Side-chain requirements of a minibinder against 6-carboxy-5,6,7,8-tetrahydropterin synthase

A protein surface that mixes charged, polar and nonpolar groups poses a problem of compensation: a binder must displace water from it while making up for the hydrogen bonds that the water provided. Here that surface belongs to 6-carboxy-5,6,7,8-tetrahydropterin synthase, and the binder is a 76-residue miniprotein. All structures and outcomes below are computed predictions, and none has been measured experimentally.

Target sequence: MKWEISKTFRFEAGHRVWKQNLTYGRGAQFTKEKPVNKCVNLHGHSYVLEVTVGSDTLSEQDMVMDFYHVKNALKGLIEEIDHSFIIDVNDPMYPELKDVAEKYGAMKIFPVEFCPTAEALAKFFYDFLKKRLEEAGLLGEVKVVKVVLWETATSKAEYKEE

Starting binder sequence: SDDEFTLRLYRNGKPLVEVDFDFDDDEGRWDLTLRNVQSGETRDIDVEGSDDNREVLRLARRLARAALDRIDRDRQ

Co-folded model of the target and the binder:
């Protein structure tokens, strides 16, 4: 028998998918004659993040894990990303946005080292949760199963353990 | 509410029981939905309390275990 618990987090954030300017590969949205780069624009979502941990056995307390540990592992990150603009440090716009944030104090930014697609963010949250739980000594019989990130009610990305 | 959780119980790689629970800040209570995943049958349970989820999680685990035991009896 396997047990899973999931915790849902909600946050609002802006982002852009600057690599959608690339006109080649399966991620390209446009023809060379009339490019349509909607996700290159600054825009935002009310994100829904669901993280799942599981085990084959329960603890002496009849738990997979006390879900306070799951909540606590991500709470600080969620607070930092909430109401921010998520931006790839390699995005050509990043130096400009950083200067605006420093100069006016008007902008909360959340820098990352990848183009912040839903897919890449889902992997980012997965790796972060796994690292936090590993550092707390909570993994072994308990594993991080998956992360699901919704950008809209109908659009999601999932990253999971094989 | 910002505190949404799901507890799922598996047997042989198949989900059998699911409990969704969410704290309603306005009402000051936990809203629980117990689901038999195979049949789709649900049962809603409201639990008054603070946003401290340890007591409601214990209840959710007891409900999920009881539902799983019922499923096991029905399969005999």
């Amino acid at each position: 028998m396997k047990w899973e618990i999931s915790k849902t987090f909600r946050f609002e954030a802006g982002h852009r998918v600057w690599k959608q300017n690339l006109t080649y590969g399966r991620g390209a949205q446009f023809t060379k004659e009339k490019p349509v780069n909607k996700c290159v624009n600054l825009h935002g979502h009310s994100y829904v993040l669901e993280v799942t941990v599981g085990s084959d056995t329960l603890s002496e307390q009849d738990m997979v894990m006390d879900f306070y540990h799951v909540k606590n592992a991500l709470k600080g990150l969620i607070e930092e990303i909430d109401h921010s603009f998520i931006i790839d440090v390699n995005d050509p716009m990043y130096p400009e946005l950083k200067d605006v944030a420093e100069k006016y104090g008007a902008m909360k930014i959340f820098p990352v080292e990848f183009c912040p697609t839903a897919e890449a963010l889902a992997k980012f949250f997965y790796d972060f949760l796994k690292k936090r739980l590993e550092e707390a000594g909570l993994l072994g019989e308990v594993k991080v199963v998956k992360v699901v990130l919704w950008e809209t009610a109908t659009s999601k990305a999932e990253y999971k353990e094989e | 509410s910002d505190d949404e959780f799901t507890l799922r119980l598996y047997r042989n790689g198949k989900p059998l029981v699911e409990v969704d629970f969410d704290f309603d800040d306005d009402e000051g209570r936990w809203d629980l939905t117990l689901r038999n995943v195979q049949s789709g049958e649900t049962r809603d349970i409201d639990v008054e309390g603070s946003d401290d989820n340890r007591e409601v999680l214990r209840l959710a685990r007891r409900l999920a275990r009881a539902a799983l035991d019922r499923i096991d009896r029905d399969r005999q």

Each mutant is made from, and compared with, the best design so far, called the incumbent. All mutations are in the binder.

F5Y adds a hydroxyl to Phe5 in the binder's first strand. The starting design has no reliably modelled position on the target, so this residue's partners are unknown. The mutant and the incumbent are predicted to bind about equally. Placement remains uncertain, and the starting design stays.

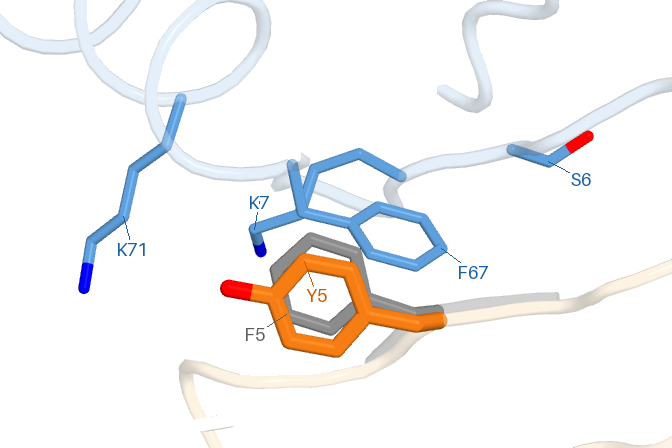
F5Y, with the old side chain in gray, the new one in orange, and target Ser6, Lys7, Phe67 and Lys71 in blue. Here and below, any dashes link polar atoms that lie close in one sampled model; some don't hold up in repeat predictions, and the text doesn't count them.

R8H+L9I alters two neighbours in the same strand, neither with assignable contacts. The verdict is reduced predicted binding. The pair removes a dependable positive charge and shifts a hydrocarbon branch, but with the complex still undefined, no contact explains the loss.

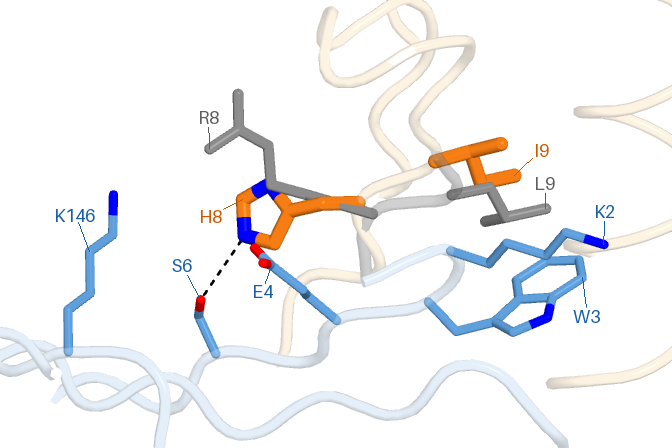
R8H+L9I near target Lys2, Trp3, Glu4 and Ser6.

L57Q puts an amide in place of Leu57 in the binder's first helix, whose partners are likewise unknown. This mutant is predicted to bind more tightly and becomes the incumbent. The complex is now well defined: binder Gln57 rests against target Phe67, and the first strand pairs with a target strand through backbone hydrogen bonds. Glutamine may suit a spot that offers both an aromatic ring and polar backbone groups.

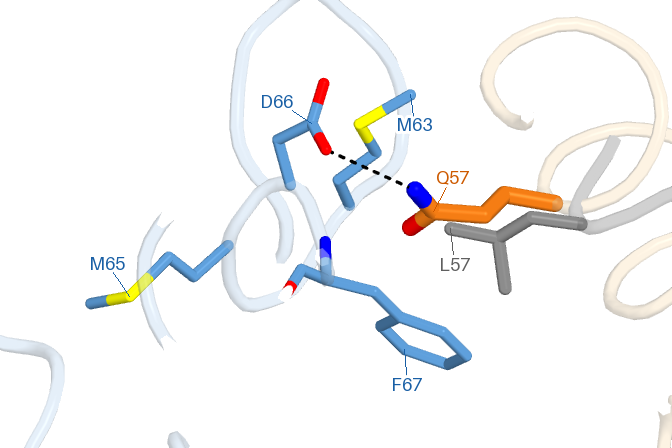
L57Q beside target Met63, Met65, Asp66 and Phe67.

E4A+Q57R changes that glutamine, next to target Phe67, along with binder Glu4, a first-strand residue that shares backbone hydrogen bonding with target Thr8 and a salt bridge with target Arg10. Against the incumbent, the mutant is predicted to bind far more weakly. Its position becomes uncertain. The deleted carboxylate, the added cation or both could be responsible.

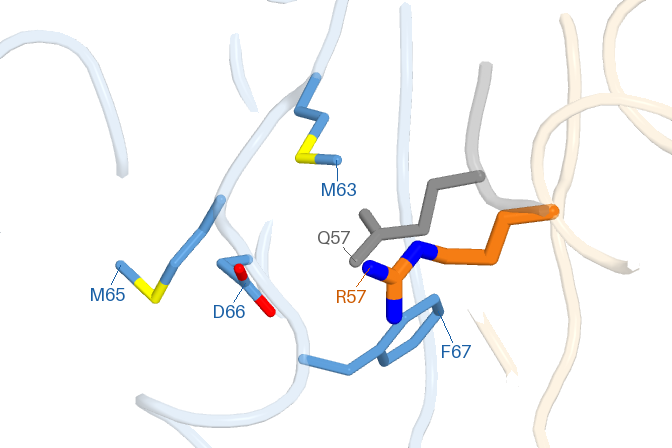
Q57R, from E4A+Q57R, with target Met63, Met65, Asp66 and Phe67.

L7F enlarges binder Leu7, which reaches from the first strand to target Trp3. The computed verdict is reduced binding. No dependable arrangement emerges, perhaps because a rigid ring fits poorly in the space that leucine occupies.

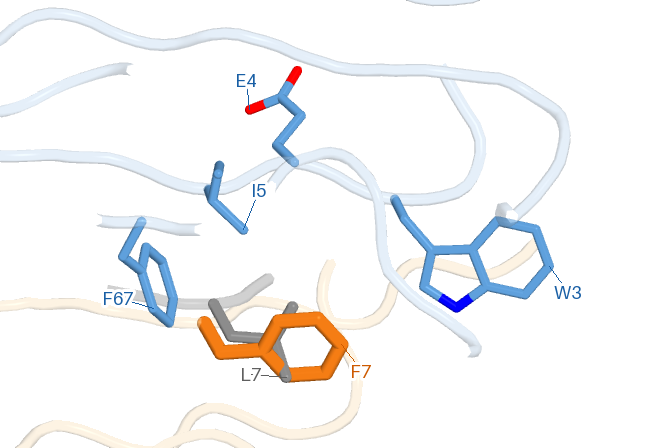
L7F near target Trp3, Glu4, Ile5 and Phe67.

Q57I replaces the binder glutamine that contacts target Phe67 with a branched hydrocarbon. The mutant is expected to hold the target more loosely. Like the leucine-bearing start, it cannot be placed reliably, suggesting that hydrophobicity alone does not satisfy this position.

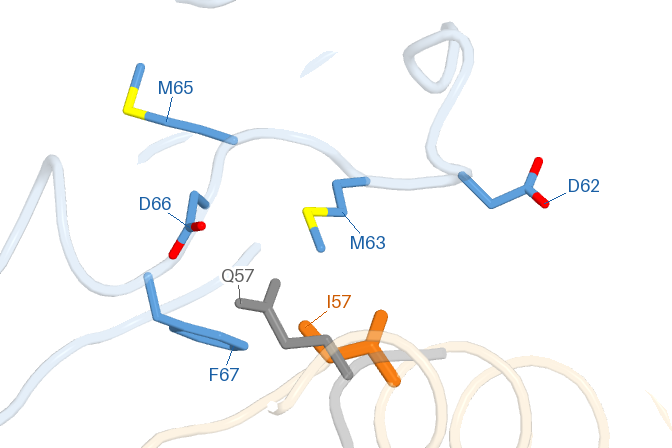
Q57I with target Asp62, Met63, Met65, Asp66 and Phe67.

D2T+F5E changes binder Asp2, a loop residue joined to target Lys7 by a backbone hydrogen bond, and binder Phe5, which lies against target Lys7, Phe67 and Tyr68. Relative to the incumbent, predicted binding is far weaker. The interface is no longer defined. A carboxylate among aromatic rings is plausibly costly, although its effect cannot be separated from the loop mutation.

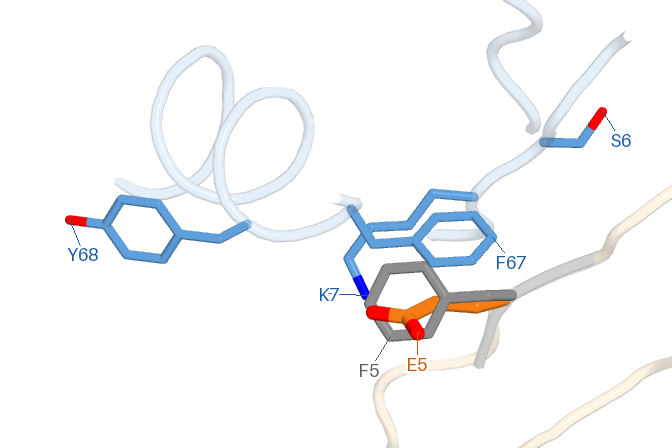
F5E, from D2T+F5E, near target Ser6, Lys7, Phe67 and Tyr68.

D2K+R8N reverses the charge of binder Asp2, beside target Lys7, and shortens binder Arg8. That arginine pairs its backbone with target Glu4, hydrogen-bonds to target Ser6 and forms a salt bridge with target Glu50. The verdict is greatly reduced predicted binding, with no settled placement. Asparagine cannot make the salt bridge, and lysine may be repelled by target Lys7, so either mutation could contribute.

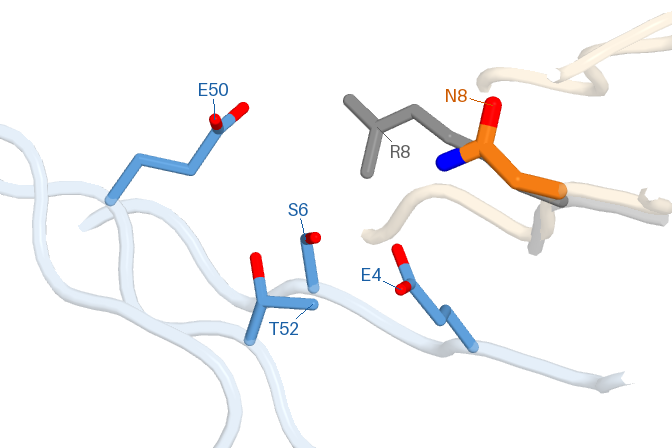
R8N, from D2K+R8N, with target Glu4, Ser6, Glu50 and Thr52.

T6D+D51N alters binder Thr6, whose backbone pairs with target Ser6, and binder Asp51, a loop residue that grazes target Tyr68. The mutant is modelled as binding much more loosely, and its contacts are unresolved. Aspartate favors strands less than threonine does and may weaken the pairing, but neither mutation is tested alone.

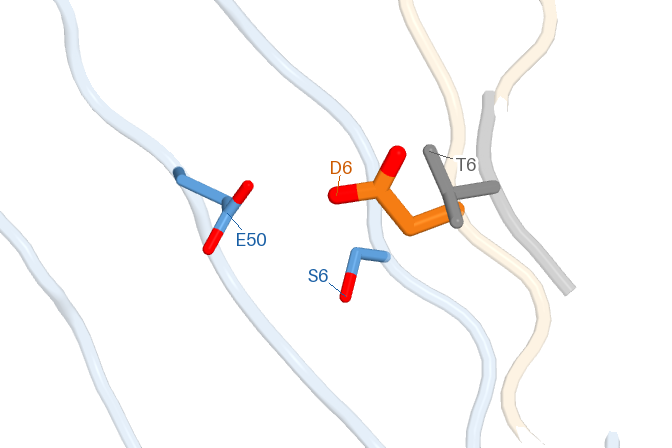
T6D, from T6D+D51N, near target Ser6 and Glu50.

F5L exchanges the binder ring that meets target Lys7, Phe67 and Tyr68 for a smaller aliphatic group. Compared with the incumbent, the mutant is predicted to bind far more weakly. It loses its defined position despite keeping a nonpolar side chain, which suggests that the size or flat face of the ring matters.

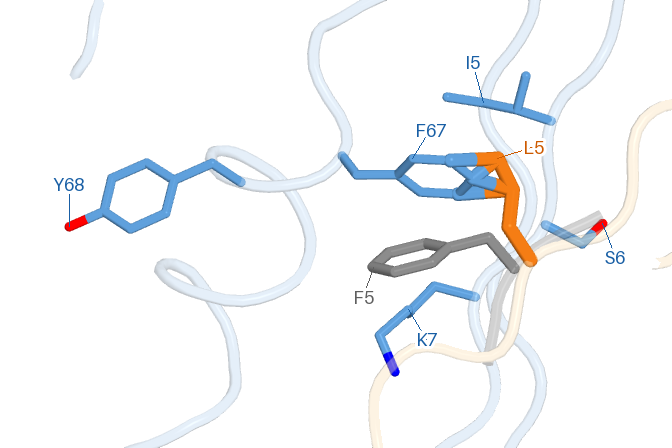
F5L among target Ile5, Ser6, Lys7, Phe67 and Tyr68.

R8Y changes only binder Arg8, the first-strand partner of target Glu4, Ser6 and Glu50. The computed verdict is sharply reduced binding. No reliable complex remains. Tyrosine is generally comfortable in strands, so the loss more likely reflects arginine's charge and flexible reach.

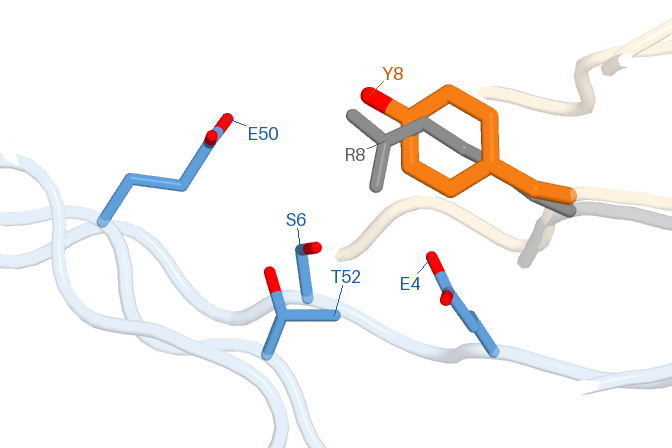
R8Y beside target Glu4, Ser6, Glu50 and Thr52.

E4I+L9N replaces binder Glu4, which engages target Thr8 and Arg10, and binder Leu9, which leans on target Met1 and Trp3. This mutant is expected to bind far more loosely and has no trustworthy placement. Asparagine is a poor substitute at a nonpolar strand contact, although the accompanying loss of charge prevents assigning the effect to it.

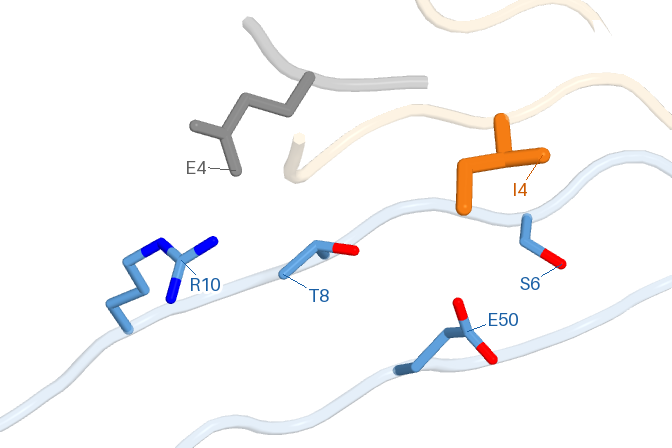
E4I, with the E4I+L9N mutant superimposed on the incumbent's pose, near target Ser6, Thr8, Arg10 and Glu50.

Q57W installs an indole where binder Gln57 meets target Phe67. Set against the incumbent, the mutant has weaker predicted binding. Its contacts cannot be assigned. Tryptophan joins leucine and isoleucine in trailing glutamine, consistent with a preference for a slender polar side chain.

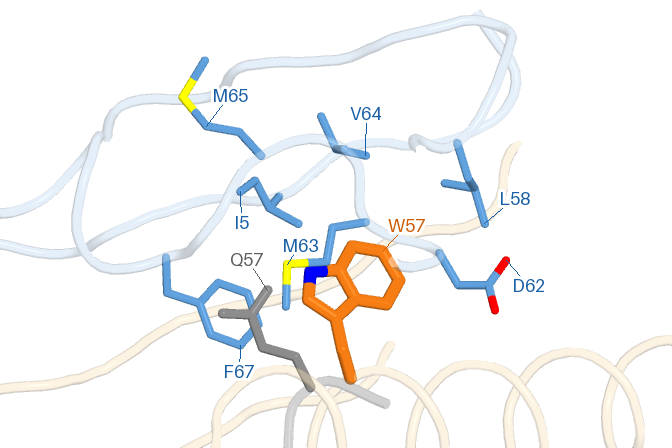
Q57W with target Ile5, Leu58, Met63, Met65 and Phe67.

R61I replaces binder Arg61, a helix residue that lies along target Asp62 and Met63 and hydrogen-bonds to the backbone of that aspartate. The verdict is greatly improved predicted binding, and the mutant becomes the incumbent. Ile61 contacts target Trp3 and Leu58. Elsewhere, binder Asn53 gains a hydrogen bond to target Asp66, binder Gln57 gains one to the backbone of target Met65, and binder Ala64 reaches target Trp3. A compact hydrocarbon probably seats the helix better on this nonpolar patch, bringing the other groups into range.

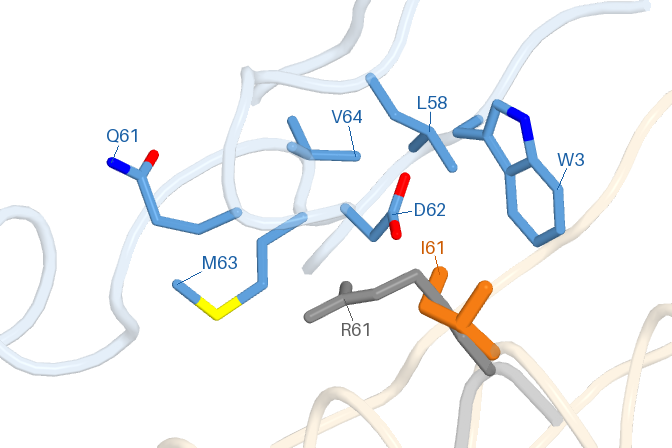
R61I near target Trp3, Leu58, Gln61, Asp62 and Met63.

E4H substitutes histidine for binder Glu4, which retains its backbone pairing with target Thr8 and salt bridge with target Arg10. The mutant is predicted to bind much like the incumbent, which stays. Histidine only brushes target Ser6, Lys7 and Thr8, while binder Leu7 gains contact with target Ile5. The salt bridge thus appears dispensable in this background, a further reason not to blame position 4 alone for the earlier paired losses.

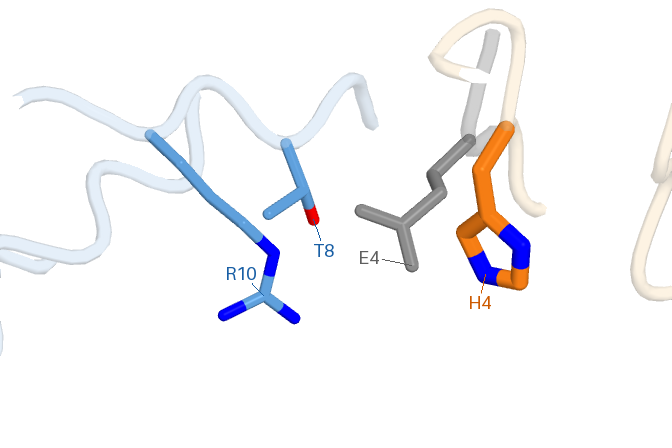
E4H beside target Thr8 and Arg10.

Q57R, now alone, replaces a binder glutamine that touches target Met63 and Phe67 and hydrogen-bonds to the backbones of target Met65 and Phe67. Versus the incumbent, predicted binding is far weaker. Arginine keeps contact with Phe67, and both it and binder Arg54 form salt bridges with target Asp66. However, glutamine's hydrogen bonds disappear, as does the one from binder Asn53 to Asp66. The new charge pairs apparently cannot replace a well-fitted amide.

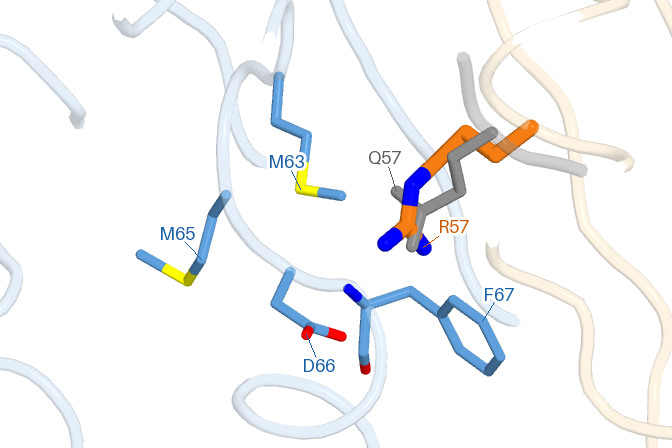
Q57R near target Met63, Met65, Asp66 and Phe67.

L7V shortens binder Leu7, the strand residue against target Trp3. The computed verdict is greatly reduced binding. Valine still touches Trp3 and also meets target Phe67. In the helix, binder Arg54 gains a salt bridge with target Asp66 and binder Arg58 meets target Met63, but binder Asn53 loses its hydrogen bond to Asp66. Since both a larger and a smaller residue do worse, leucine's shape may help set how strand and helix sit on the target.

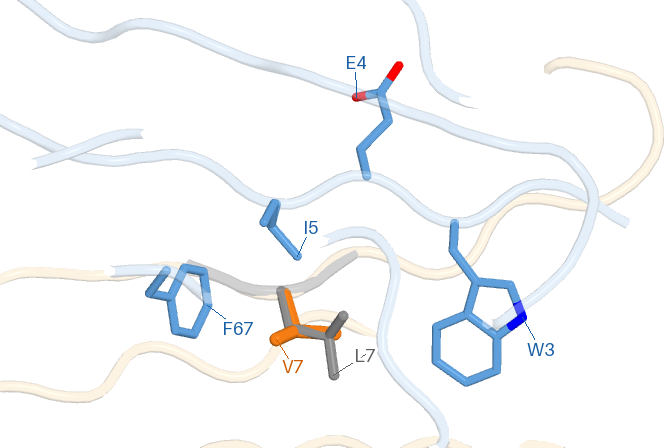
L7V with target Trp3, Glu4, Ile5 and Phe67.

F5Y+Y10F adds a hydroxyl to one first-strand ring and removes it from another. Binder Phe5 contacts target Lys7 and Phe67. Binder Tyr10 lies over target Lys2 and Glu4, pairing its backbone with the former and hydrogen-bonding to the latter. The mutant is predicted to bind more tightly and becomes the incumbent. Both rings keep their neighbours and the backbone pairing persists, but the hydrogen bond to Glu4 is lost. These contacts do not explain the gain. F5Y alone made little difference in the poorly defined starting design, but that different background cannot show which mutation helps here.

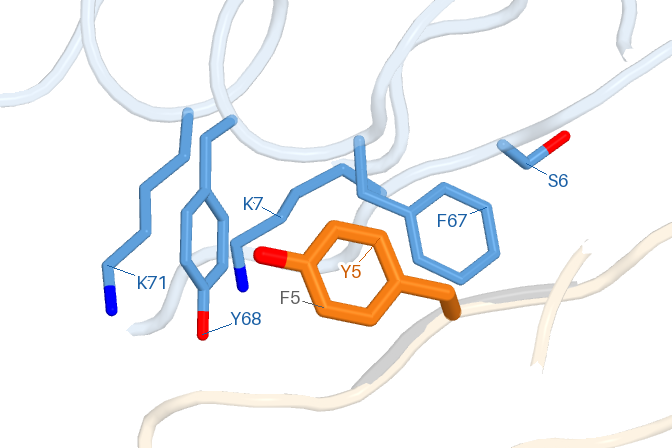
F5Y, from F5Y+Y10F, near target Lys7, Phe67, Tyr68 and Lys71.

R58P puts proline into the binder helix at Arg58, which rests against target Gln61 and Asp62. Mutant and incumbent are predicted to bind about equally, and the mutation is not retained. Proline contacts target Met63, while binder Asn53 loses contact with target Tyr68. The tolerance is notable because proline usually disturbs helices, and it suggests that this arginine contributes little.

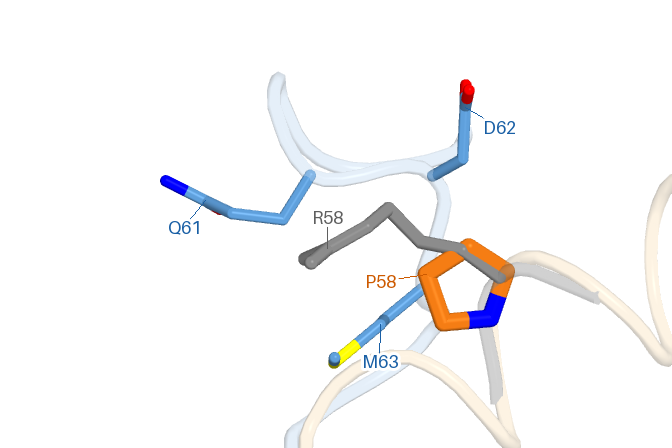
R58P beside target Gln61, Asp62 and Met63.

The best design overall carries F5Y+Y10F+L57Q+R61I. It has a confidently modelled interface and is predicted to bind far better than the start.

Final binder sequence: SDDEYTLRLFRNGKPLVEVDFDFDDDEGRWDLTLRNVQSGETRDIDVEGSDDNREVQRLAIRLARAALDRIDRDRQ

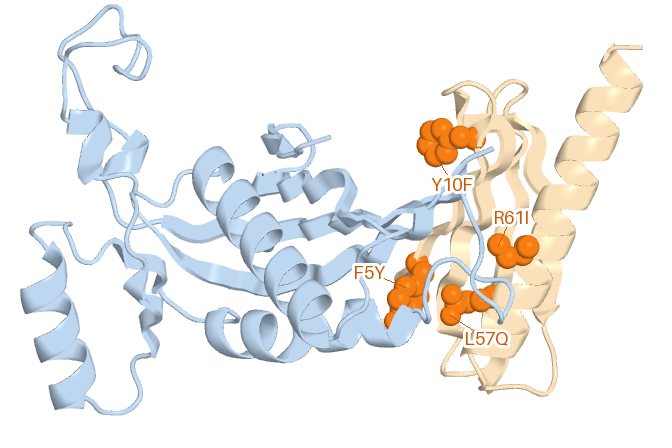
The final complex, with the target in pale blue, the binder in pale orange and the side chains that differ from the start as orange spheres.

The predictions favor a binder that pairs one strand with the target and lays a helix alongside. Binder positions 4, 6, 8 and 10 make backbone hydrogen bonds with target Thr8, Ser6, Glu4 and Lys2, respectively. Along this strand, the favored side chains are an aromatic ring at position 5 against target Lys7 and Phe67, leucine at position 7 against target Trp3, and arginine at position 8. Binder Thr6, Leu9 and Phe10 also belong to the favored design, although they are varied only in paired mutations. On the helix, the clearest preferences are glutamine at position 57, whose amide reaches the target backbone at Met65 and Phe67, and a compact nonpolar residue, here isoleucine, at position 61 against target Trp3 and Leu58.

The predictions disfavor leucine at binder position 5, phenylalanine or valine at 7, tyrosine at 8, and hydrophobic residues or arginine at 57, while tolerating histidine at 4 and proline at 58. They also caution against trading fitted contacts for charge pairs: both mutants that gain salt bridges to target Asp66 lose its hydrogen bond with binder Asn53, and both are predicted to bind far more weakly.